The target is a CENP-V/GFA domain-containing protein: MLGDGTGGAGFDPGRDDSVSERETGVPDTPASRQLAGQCFCGGVHYTVADEFRYAMNCHCSNCRRATGSAFKPIAGIEHHKLAVTKGSECLLIVGDATGHDAHCKTCGSFLYSVVRGGEYVHIAMGSLVDAPAIRPSAHIFVGSKAPWFTITDDLPQYEKHVTA

The starting design is a 67-residue minibinder: QSLFGNIEGMSPREREFYLGAMKLYETFLRRVEKAAKEGKLTKEKFEELFRQFKQPLFMYALFFAQQ

The site spans target strands, including Y54, M56 and Y120, and loops bearing R116, S137 and the stretch from D154 to T163. The binder meets it with helices 1 and 2. All structures and binding outcomes here come from computation, not measurement. Each mutant is built on the current lead, initially the starting design, and compared with it.

The first mutant changes P to I at position 56 in helix 2, where proline rests against target M56, S137 and V162. The replacement is predicted to make a better binder, and this becomes the current lead. Isoleucine contacts target S137, A138 and P156, probably supplying more nonpolar surface while suiting a helix better than proline.

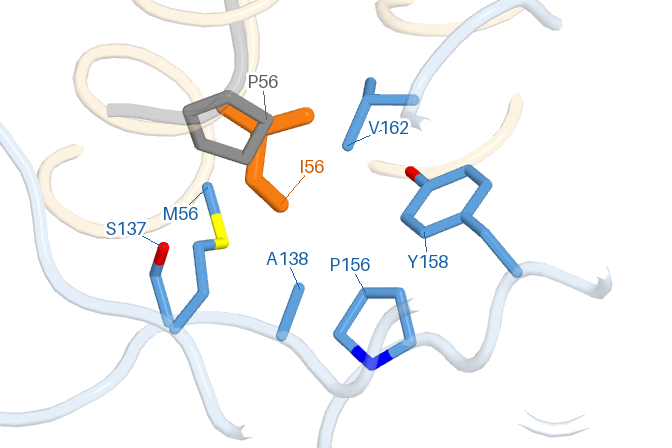
P to I at position 56 near target M56, S137, A138 and P156, with the old side chain gray, the new orange and the target blue. Each close-up shows one of several predicted models, with close polar atoms joined by dashes; a bond that most other predictions lack is treated as absent in the text.

Next comes R to D at position 31 in helix 1. Arginine forms a salt bridge with target D154, hydrogen-bonds to its backbone and touches P156. Predicted affinity is greatly reduced. Aspartate finds no steady partner, and binder K45 also loses its bridge to D154, suggesting repulsion between the acids.

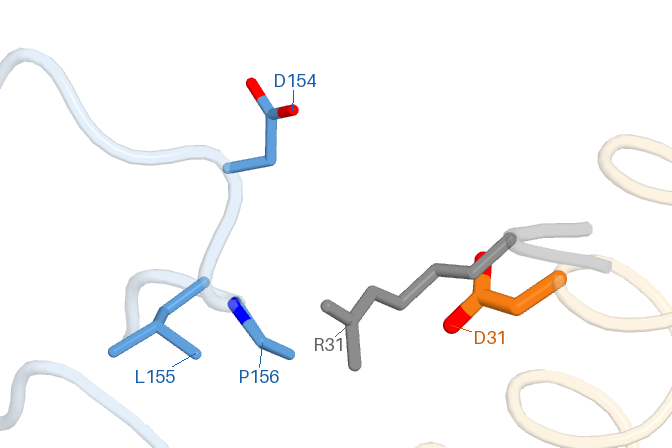
R to D at position 31, with target D154 and P156.

L to Y at position 62 replaces a helix 2 leucine lying against target Y54 and Y120. Incorporating it is expected to reduce affinity sharply. Tyrosine contacts target R116 and Y120 and hydrogen-bonds to E119, but leaves Y54. The ring may fit less well than leucine.

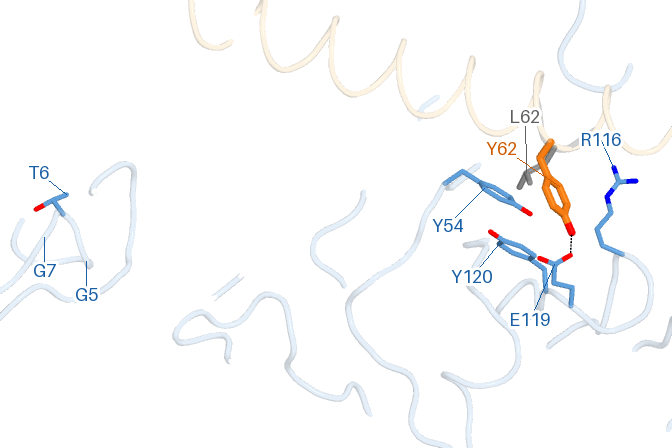
L to Y at position 62, with target Y54, R116, E119 and Y120.

R to F at position 31 again replaces the partner of target D154. This mutant is modelled to bind much more weakly than the current lead. Phenylalanine touches target L155 and P156, but the binder shifts, losing the K45 bridge and the bond from its Q55 to the target's A55 backbone. Nonpolar contact apparently cannot substitute for the charge pair.

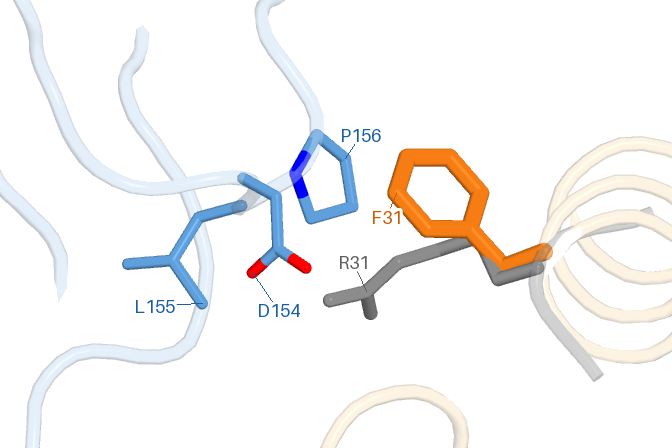
R to F at position 31, with target D154, L155 and P156.

One mutant combines R to Q at position 31, opposite target D154, with F to Q at position 63, where phenylalanine meets target H161 and T163. With both in the sequence, predicted affinity is lower. Q31 only grazes the target, while Q63 hydrogen-bonds to H161 and the V162 backbone. The missing salt bridge plausibly contributes, though the two effects cannot be separated.

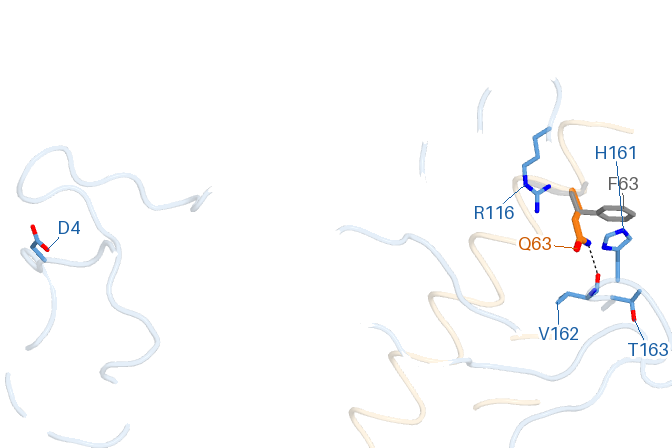
F to Q at position 63, with target H161, V162 and T163.

R to I at position 31 swaps the arginine bridging to target D154 for a branched hydrocarbon. Computed binding is far worse, and no reliable bound arrangement emerges. Like the other replacements here, isoleucine lacks arginine's reach and positive charge.

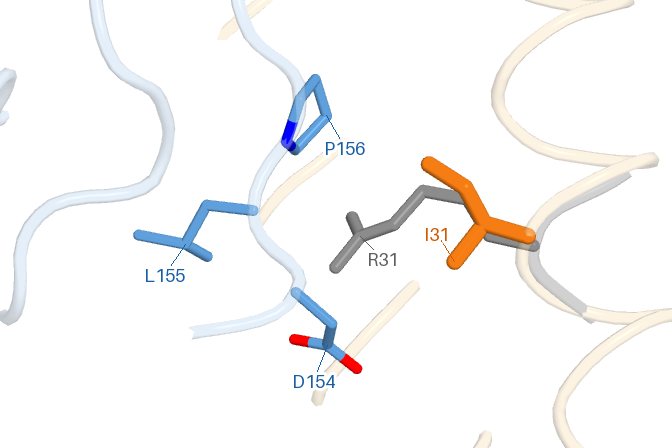
R to I at position 31, overlaid on the earlier pose, with target D154 and P156.

Q to N at position 66 shortens an amide that rests on target R116. Against the current lead, predicted binding is essentially unchanged, so Q66 stays. Asparagine keeps the contact, suggesting that length matters little here.

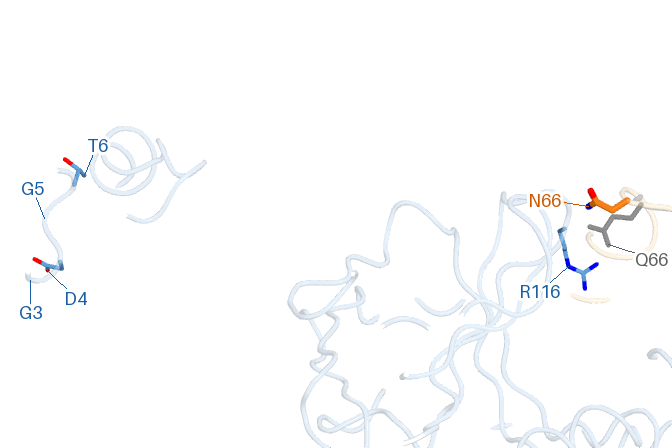
Q to N at position 66, with target R116.

Another mutant pairs K to R at position 45 with E to D at position 48, both in helix 2. The lysine bridges to target D154, and the glutamate brushes R135. Expected affinity stays about level, and neither is kept. R45 preserves the bridge while D48 has no lasting contact, so the chemistry at the interface changes little.

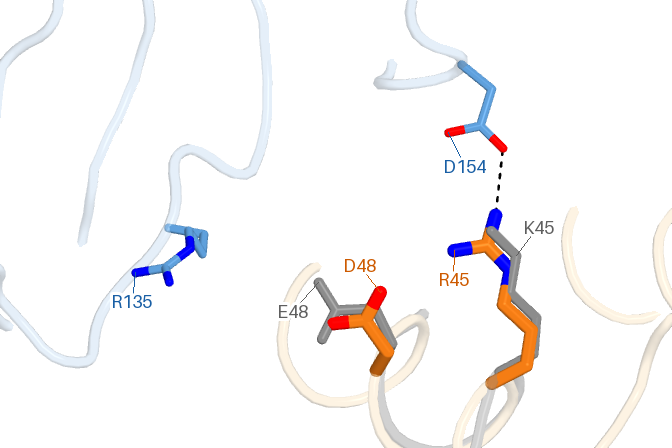
K to R at position 45 and E to D at position 48, with target R135 and D154.

F to Y at position 58 comes with M to F at position 59. The original phenylalanine touches target R53 and Y54, and the methionine touches Y54, M56, H161 and V162. Together the replacements are predicted to boost affinity, and the mutant, still carrying I56, becomes the current lead.

Y58 retains its contacts and adds a hydrogen bond to target Y120. F59 leaves H161 but reaches I140, probably filling this nonpolar patch better. The binder's L62 backbone also bonds to target R116, and its F63 meets H122. Neither replacement can be credited alone.

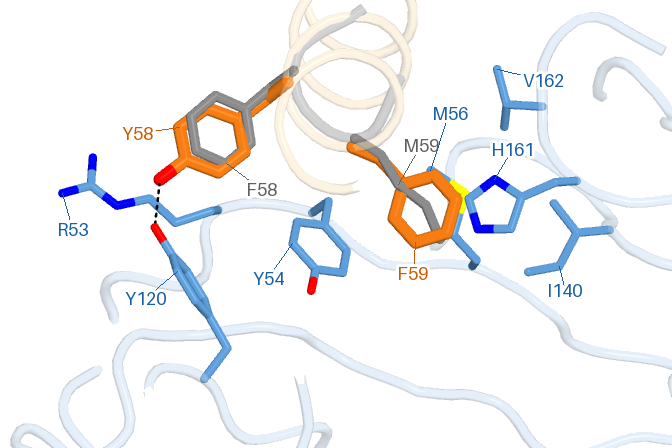
F to Y at position 58 and M to F at position 59, with target Y54, M56, Y120 and I140.

The next mutant has I to K at position 56 and F to D at position 63. The isoleucine now contacts target S137, A138 and V162, and the phenylalanine H122. It is modelled to bind far more weakly, with no dependable placement on the target. Burying charge where nonpolar groups sat is probably costly, though either replacement could be responsible.

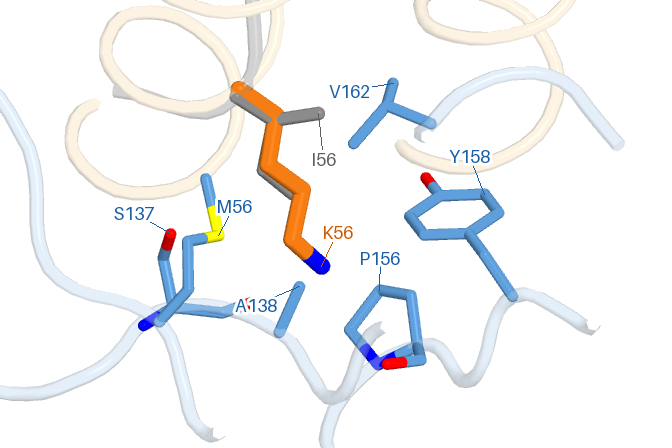
I to K at position 56, overlaid on the earlier pose, with target S137, A138 and V162.

K to D at position 45 accompanies A to V at position 65. In the current lead, these residues merely skim target D154 and R116, respectively. Once both are replaced, computed affinity is much lower. D45 makes no stable contact and V65 still only skims R116, so the contacts explain little. Repulsion from D154 or valine's weaker helix preference might contribute.

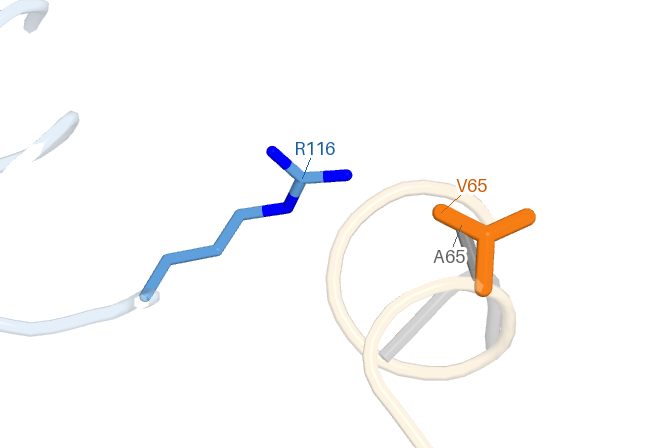
A to V at position 65, with target R116.

Q to W at position 55 replaces a helix 2 glutamine that nestles among target Y54, I134 and S137, hydrogen-bonding to S137 and the A55 backbone. Predicted binding is much worse, and the complex cannot be modelled with confidence. The bulky ring presumably cannot reproduce the amide's bonds.

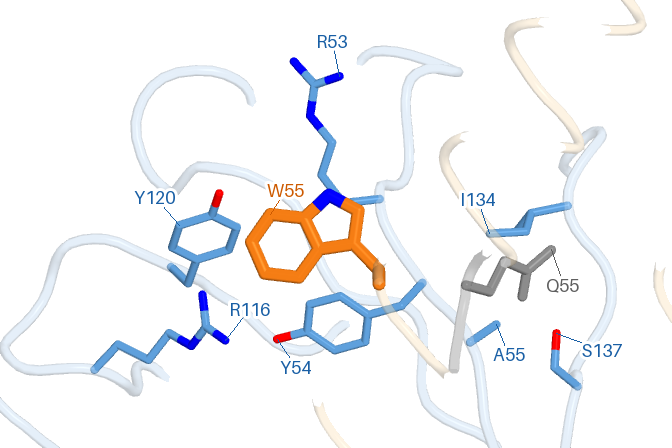
Q to W at position 55, with target Y54, A55, I134 and S137.

Q to L at position 55 exchanges the same hydrogen-bonding amide for a hydrocarbon of similar size. This is predicted to leave a far poorer binder. Leucine keeps only the contact with target I134, suggesting that the position needs polar bonding as well as a suitable size.

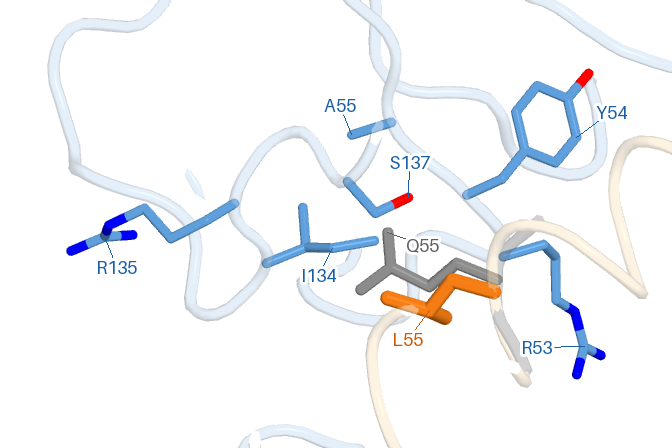
Q to L at position 55, with target A55, I134 and S137.

K to R at position 23 alters a helix 1 lysine that scarcely reaches target T163. Expected affinity is about the same, and the current lead stands. Arginine touches the target's terminal A164, a contact probably too peripheral to matter.

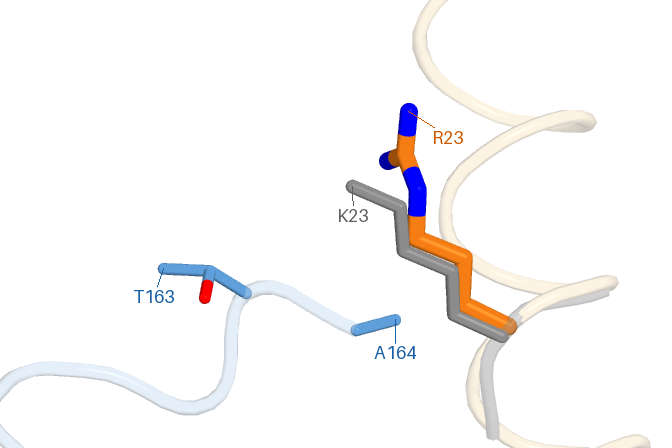
K to R at position 23, with target T163 and A164.

L to Y at position 24 in helix 1 is joined by F to Y at position 63. The leucine lies against target Y158, V162 and T163, and the phenylalanine against H122. Incorporating both is predicted to reduce affinity. Y24 bonds to the V162 backbone but leaves T163, while Y63 moves from H122 to T163. Binder I56 loses V162, hinting at disturbed packing.

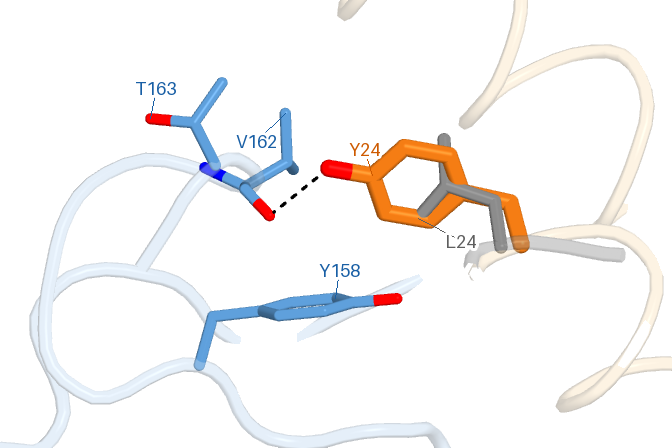
L to Y at position 24, with target Y158, V162 and T163.

L to W at position 62 replaces a leucine that now contacts target Y54, R116 and Y120, with its backbone bonded to R116. This mutant is modelled to bind more weakly. Tryptophan also reaches target T6, V115 and H122, but the backbone bond disappears and binder F63 loses H122. As with tyrosine, a larger ring seems to fit less well despite its new contacts.

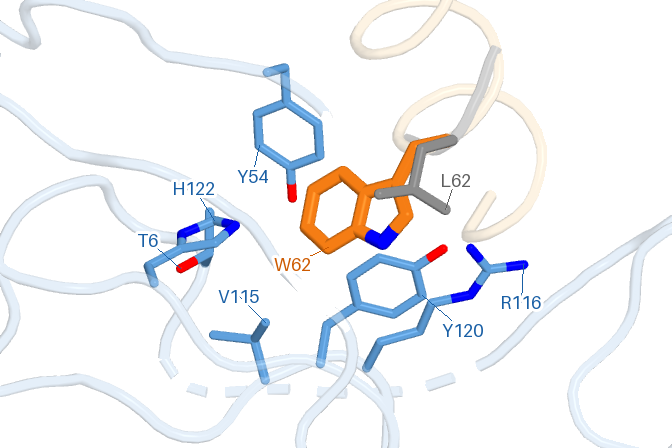
L to W at position 62, with the old binder overlaid on the new pose, near target Y54, R116, Y120 and H122.

L to Y at position 24 is also made alone, replacing the leucine beside target Y158, V162 and T163. With it in the sequence, predicted affinity is lower. Tyrosine again bonds to the V162 backbone while leaving T163, and I56 again loses V162. This replacement therefore suffices for a loss, probably by disrupting the fit around V162.

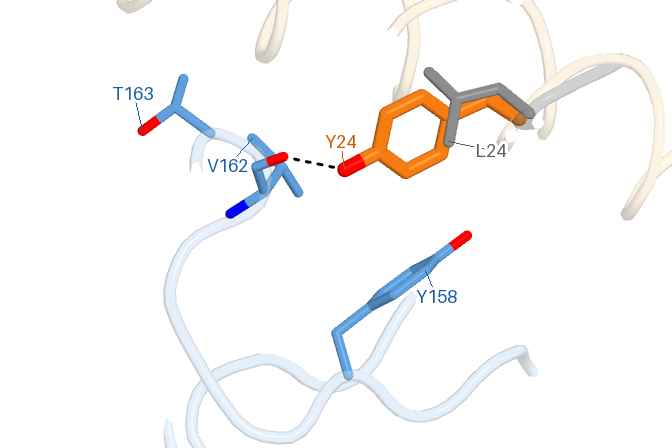
L to Y at position 24, with target Y158, V162 and T163.

The best design overall carries P to I at position 56, F to Y at position 58 and M to F at position 59. It has a confidently modelled interface and is predicted to bind far better than the start: QSLFGNIEGMSPREREFYLGAMKLYETFLRRVEKAAKEGKLTKEKFEELFRQFKQILYFYALFFAQQ

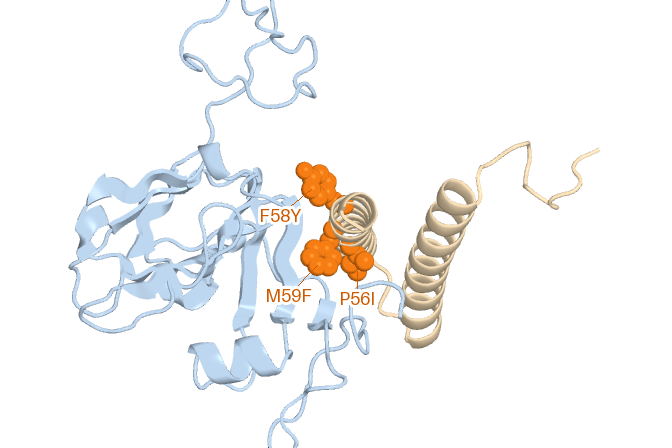
The final complex, with the target pale blue, the binder pale orange and side chains that differ from the start as orange spheres.

For this target, the predictions favor two polar anchors on the binder: arginine at 31 paired with target D154, and glutamine at 55 bonded to S137 and the A55 backbone. Around these they favor isoleucine at 56 against target A138 and V162, and the combination of tyrosine at 58, bonded to Y120, with phenylalanine at 59 on the patch formed by Y54, M56 and I140. Leucine is preferred at 24 and 62. Phenylalanine remains at 63, although it was never replaced alone, while positions 23, 45, 48 and 66 tolerate the conservative changes tried.

The predictions argue against acids facing target D154, nonpolar substitutes for either anchor, aromatic rings at 24 or 62, and charging 56 and 63 together. An added hydrogen bond or a broader contact does not appear to pay when it disturbs the surrounding fit.